Substitutions in a nanobody against a DUF4176 domain-containing protein

The target was a DUF4176 domain-containing protein from Eubacteriales.

Target sequence: MKSLIPAGSIVLLKNAVKRLMVIGVLQQKHSETANGIPAVYDYIGVPYPEGYIGADSAFLFNHEDIKDIVFTGFEDEEREGFLEILSTVYDSARETAEKEADETKEADETK

Starting nanobody: DVQLQESGGGSVQAGGSLTLSCTASGLDLDLSRMGWYRQAPGKERELIATINIYGQTTYKDSVQGRFIITRDNTGDNTKSTVTLQMNRLKPEDTAVYYCNTYDIFTKVDTWGQGTRVTVSS

Co-folded model of the target and the binder:
Amino acid sequence: MKSLIPAGSIVLLKNAVKRLMVIGVLQQKHSETANGIPAVYDYIGVPYPEGYIGADSAFLFNHEDIKDIVFTGFEDEEREGFLEILSTVYDSARETAEKEADETKEADETK
Amino acid sequence: DVQLQESGGGSVQAGGSLTLSCTASGLDLDLSRMGWYRQAPGKERELIATINIYGQTTYKDSVQGRFIITRDNTGDNTKSTVTLQMNRLKPEDTAVYYCNTYDIFTKVDTWGQGTRVTVSS
């Protein structure tokens, strides 16, 4: 599992001059699905310094999109525990999707 | 007010390429999403590609993989240029193409005058 930066961090993305504040981690995008499982992004952020200004102001992105970490948010044991729970949930969902895909391929091949 | 200047339209044979350009100028463009719409005769205007202030893009399925939208990400928030590279053009791509800006704070859309693209077989 990647080491994610905490919510409250301020970042600059590649190809951007406007900074983002991270407000969440391991976010699903329900409009993008594969095998019934929504795409998972490492982060959701809002423009810095404006903050949340409506649904159009929330942006999903991944760790590899980050050019510069301007400020690292608060970290503690509570946060680490939360990340472990989320990681487990997403790993289980991915394993279930892989099983269903394999079963579909096996059914097609048993002609 | 935002001012939009479009260029790059014209006629091309099927399989060819064209590049559209749009320069937006005005205040507070650092919260503006930009994009391209098109309108074929007798049809409603449709969104075909967007690019936000962070360089993230979306595409209509029918142009995915053929069209590439890019945006100049300079530090000057009073001017922004967006480009649409259109490859492997089909007669179905014939339309008037409109540049658009959308300010995510004020919720205001601004539209270009449109540039015609004709793809002949």

Every structure and binding outcome described here was computed, and none was measured in an experiment.

The first mutant, Tyr54Trp in CDR2 (numbering runs sequentially along each chain), was predicted to weaken binding. Tyrosine had rested against target Leu13, Lys18, Leu20 and Phe59 and hydrogen-bonded to the Arg19 backbone. Tryptophan reached target Val46 and Pro47 but gave up Leu13 and that bond. Although binder Ile53 gained a backbone hydrogen bond with target Val17, binder Gln56 and Tyr102 lost their bonds to target Leu60 and Asp56, suggesting that the larger ring unsettled the wider interface. The starting design remained the parent.

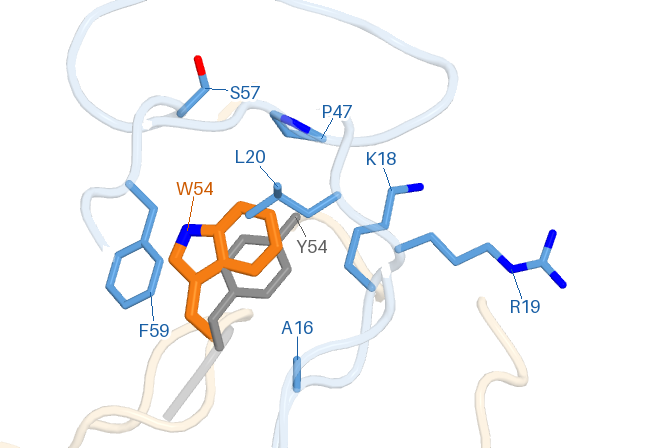
Tyr54Trp, with the old side chain in gray, the new one in orange, and target residues including Lys18, Arg19, Leu20 and Phe59 in blue. Throughout, dashed lines are the polar contacts of just the one model drawn; the description keeps to bonds found in a majority of the models.

Lys107Arg in CDR3 left computed binding about the same and was not kept. Lysine only grazed target Ile53 and Asp56, and arginine, with the same charge, stayed equally peripheral beside target Ile53 and Gly54.

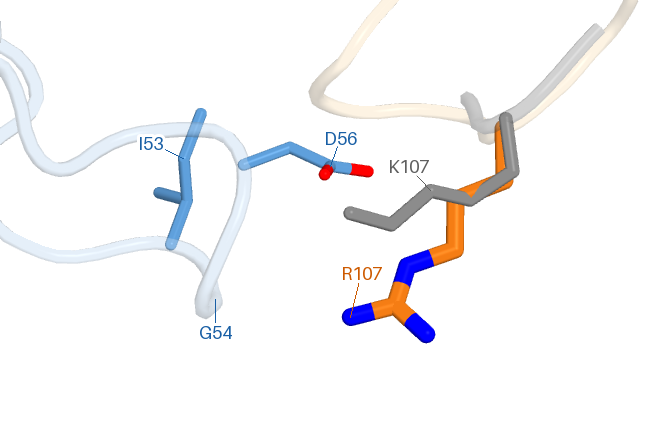
Lys107Arg beside target Ile53, Gly54 and Asp56.

With Tyr54Ala, predicted affinity increased, and this mutant became the parent. Of the tyrosine's partners, alanine kept only target Phe59. However, neighboring binder Ile53 now lay against target Val17 and formed backbone-to-backbone hydrogen bonds with Val17 and Lys18. Removing the ring probably let the main chains pair up, which appeared to be worth more than the lost side-chain contacts.

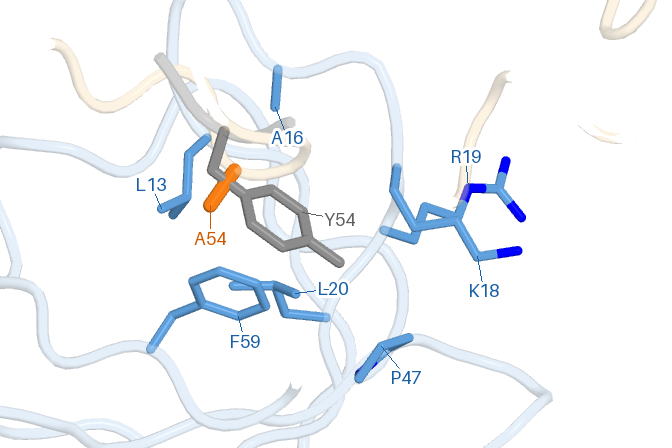
Tyr54Ala with target Leu13, Lys18, Arg19, Leu20 and Phe59.

Ala54Ile had a negative predicted effect. Isoleucine added contacts with target Leu13, Ala16 and Leu20, but binder Ile53 lost its backbone bond to target Lys18 and its contact with Pro47. The extra hydrophobic surface apparently did not repay that cost.

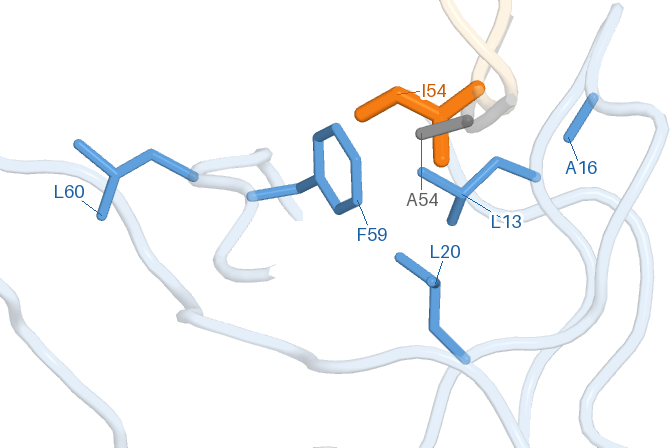
Ala54Ile among target Leu13, Ala16, Leu20 and Phe59.

Ala54Phe sent computed binding sharply down. The ring touched target Lys18 and Leu20 as well as Phe59, while binder Ile53 lost its backbone bonds to target Val17 and Lys18. This again suggested that bulk at position 54 held the main chains apart.

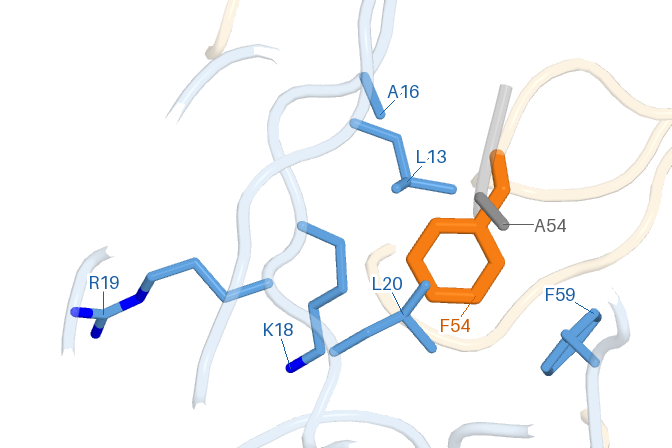
Ala54Phe near target Lys18, Leu20 and Phe59.

Gly55Tyr, one step further along CDR2, was predicted to weaken binding. Glycine had just brushed target Lys14, Asn15 and Ala16, whereas tyrosine leaned on Asn15 and Ala16. Binder Ile53 again lost its backbone pairing with target Val17 and Lys18, so the loop may have needed glycine's small size or flexibility.

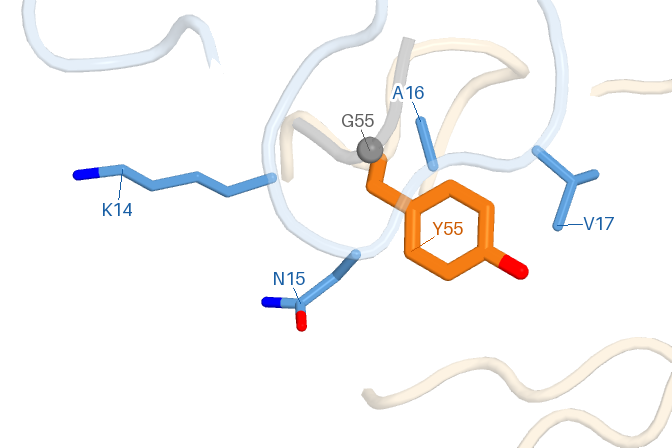
Gly55Tyr alongside target Lys14, Asn15, Ala16 and Val17.

For Ile104Arg in CDR3, predicted affinity decreased greatly. Isoleucine had sat against target Ile53, Asp56 and Ser57. Arginine hydrogen-bonded to the Asp56 backbone but no longer contacted target Ile53. Binder Tyr102 also lost its bond to Asp56, and binder Ile53 its packing against target Val17. A long, charged side chain seemed a poor replacement for a compact hydrophobic one, even beside an acidic residue.

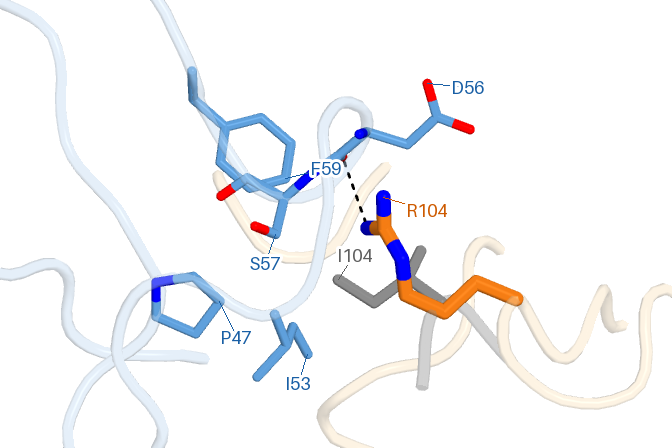
Ile104Arg with target Ile53, Asp56, Ser57 and Phe59.

The predicted effect of Ala54Arg was strongly negative. Alanine had touched target Phe59, but the mutant could not be placed reliably on the target, so there were no new contacts to interpret. A bulky charge beside a largely hydrophobic patch was a plausible cause.

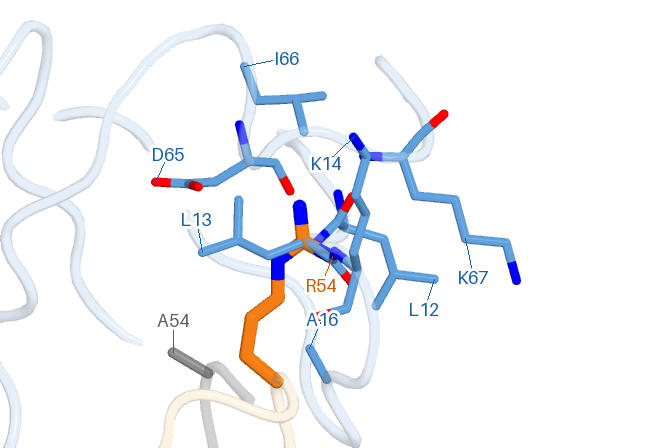
Ala54Arg laid onto the parent's pose, with target Leu13, Lys14, Ala16 and Asp65.

Computed binding went down with Ile104Thr. Threonine is branched like isoleucine but smaller and more polar, and it only skimmed target Ile53, Asp56 and Ser57. The looser fit was the likely reason.

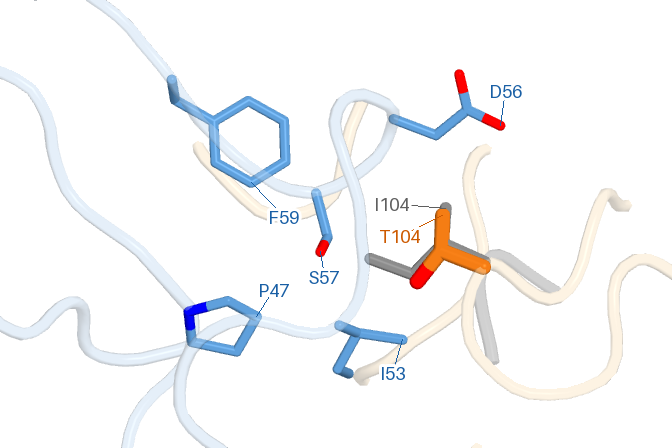
Ile104Thr facing target Ile53, Asp56 and Ser57.

Tyr102Asp, also in CDR3, was predicted to weaken binding substantially. The tyrosine's hydrogen bond to target Asp56 disappeared, and aspartate found no lasting partner. The nanobody shifted on the target, and binder Ile53 no longer rested against target Val17. Shorter reach and repulsion from Asp56 could both have contributed.

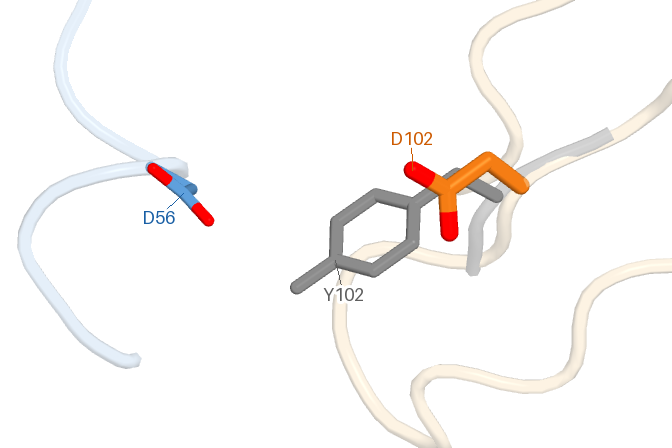
Tyr102Asp and target Asp56.

Ile51Gln in CDR2 made little difference to predicted affinity, and the parent kept isoleucine. Either side chain made only glancing contact with target Asn15, which probably explained why the change in polarity was tolerated.

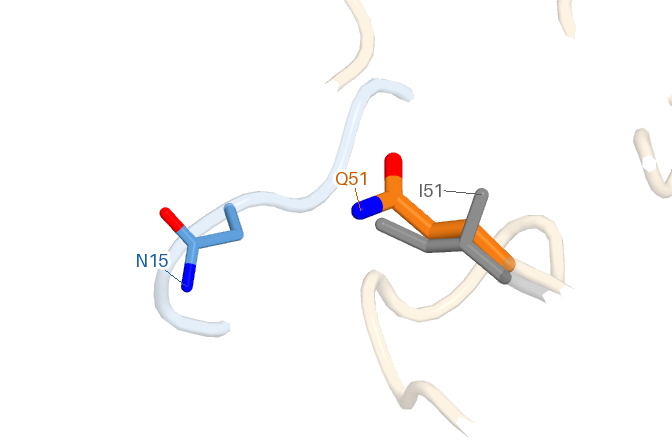
Ile51Gln near target Asn15.

Phe105Arg in CDR3 was predicted to strengthen binding, and it joined Tyr54Ala in the new parent. Both phenylalanine and arginine lay against target Ile53, so the contacts did not explain the gain. Longer-range attraction to acidic target residues such as Glu50 was one possibility, although the arginine formed no salt bridge.

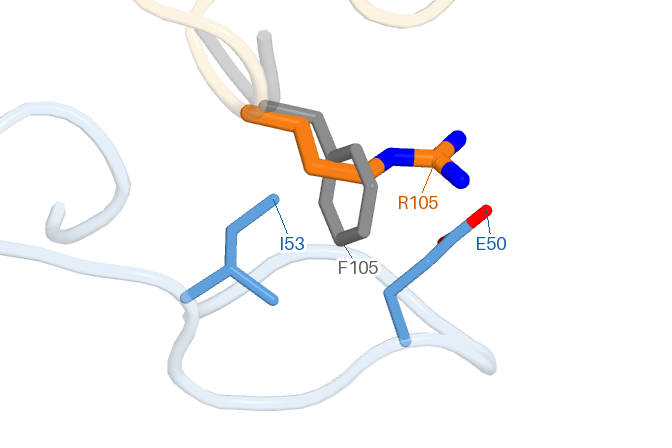
Phe105Arg with target Glu50 and Ile53.

Asp30Asn in CDR1 had a roughly neutral predicted effect and was not carried forward. Asparagine gave up the salt bridge to target Lys18 but still touched that residue, and also reached Val17. Elsewhere, binder Asn73 lost contact with target Val17, and binder Lys107 lost a salt bridge that it made to target Asp56 in this parent. These charge pairs seemed dispensable, or else the new packing offset their loss.

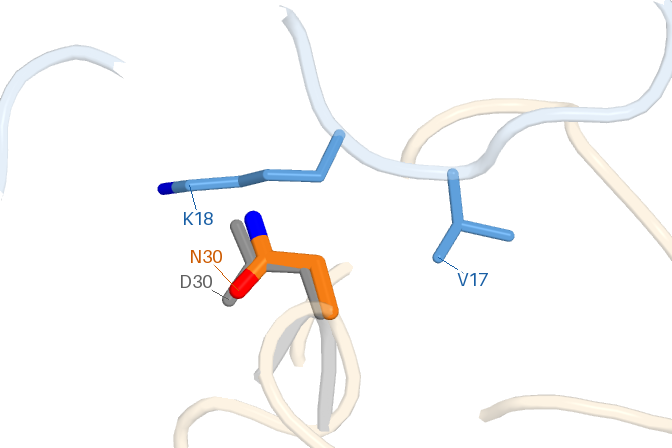
Asp30Asn beside target Val17 and Lys18.

Predicted affinity decreased with Leu31Arg in CDR1. Leucine had nestled against target Pro47 and Glu50, whereas arginine held no consistent contact, despite the nearby glutamate. The site appeared to reward nonpolar packing over a complementary charge.

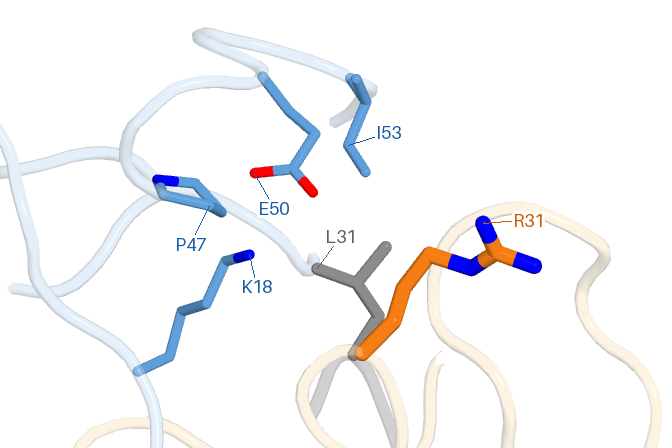
Leu31Arg with target Lys18, Pro47, Glu50 and Ile53.

Ile104Val left computed binding essentially unchanged, so isoleucine stayed. Valine kept contact with target Asp56 but not with target Ile53 or Ser57. Since the similarly sized threonine had lowered predicted affinity in the previous parent, hydrophobic character probably mattered more here than retaining every contact.

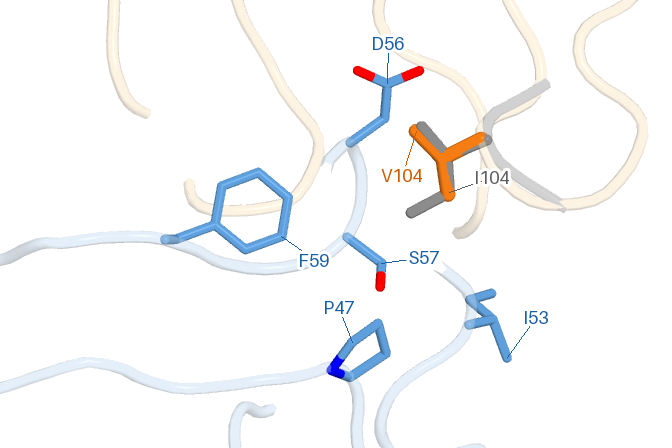
Ile104Val near target Ile53, Asp56 and Ser57.

Asn52Ile in CDR2 had a negative predicted effect. Both residues touched target Phe59, but binder Leu31 lost its packing against target Pro47, as did binder Tyr102 against target Asp56. The branched side chain may have disturbed how the other loops sat.

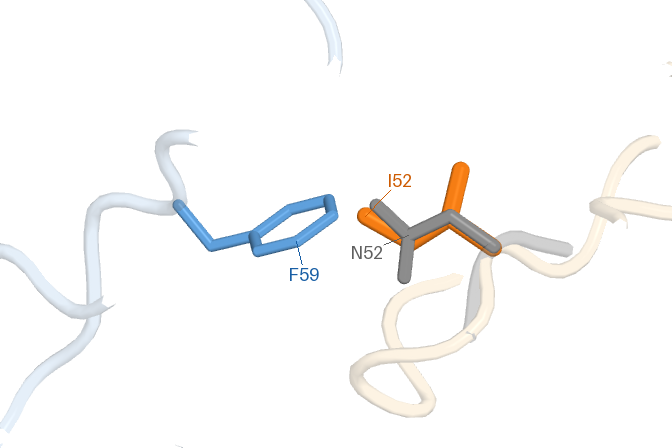
Asn52Ile next to target Phe59.

With Gln56Val in CDR2, computed binding dropped steeply. Glutamine had hydrogen-bonded to the backbone of Leu60, in a target strand. Valine is shorter and has no polar side-chain group, and it made no stable contact, which pointed to that bond as an important anchor.

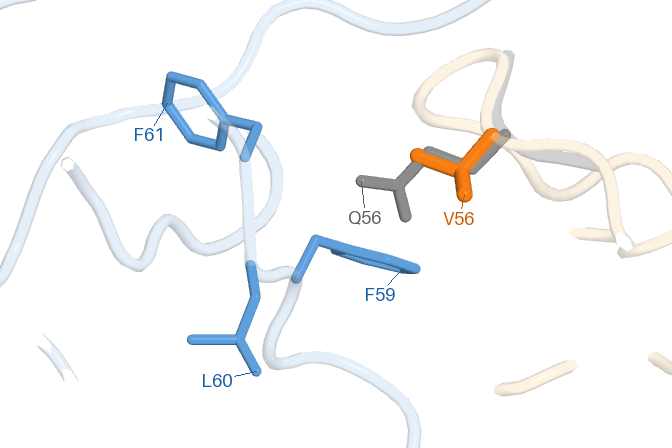
Gln56Val alongside target Phe59, Leu60 and Phe61.

The best design overall was Tyr54Ala/Phe105Arg. Its predicted binding was far stronger than that of the starting nanobody, and its interface was modelled with confidence.

Final nanobody: DVQLQESGGGSVQAGGSLTLSCTASGLDLDLSRMGWYRQAPGKERELIATINIAGQTTYKDSVQGRFIITRDNTGDNTKSTVTLQMNRLKPEDTAVYYCNTYDIRTKVDTWGQGTRVTVSS

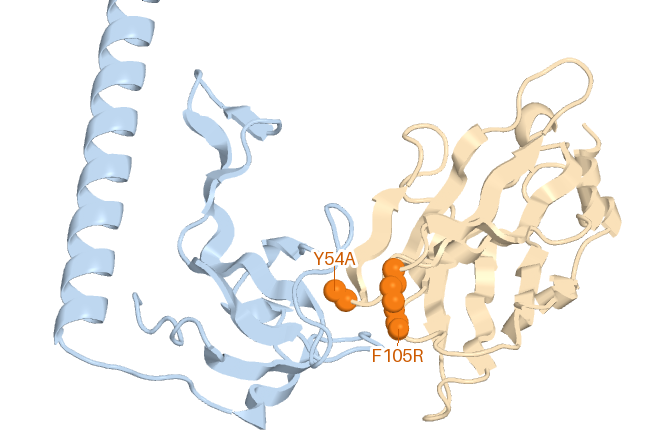
The whole final complex, with the target in pale blue, the binder in pale orange and the Tyr54Ala/Phe105Arg side chains as orange spheres.

For this target, the predictions favored a CDR2 that lay close enough for binder Ile53 to pair its backbone with target Val17 and Lys18. That went with small residues at binder positions 54 and 55, alanine and glycine. They also favored binder Asn52 against target Phe59, and side chains with reach and hydrogen-bonding ability at the polar anchors: binder Gln56 to the target Leu60 backbone, and binder Tyr102 to target Asp56.

Around these, the preferred binder residues were leucine at 31 against target Pro47 and Glu50, isoleucine or valine at 104 beside target Asp56, and arginine at 105 against target Ile53. Binder positions 30, 51 and 107 each tolerated the one alternative tried. The predictions argued against bulk at 54 or 55, polar or charged replacements like those tried at 31 and 104, isoleucine at 52, and shorter side chains that give up the hydrogen bonds at 56 and 102.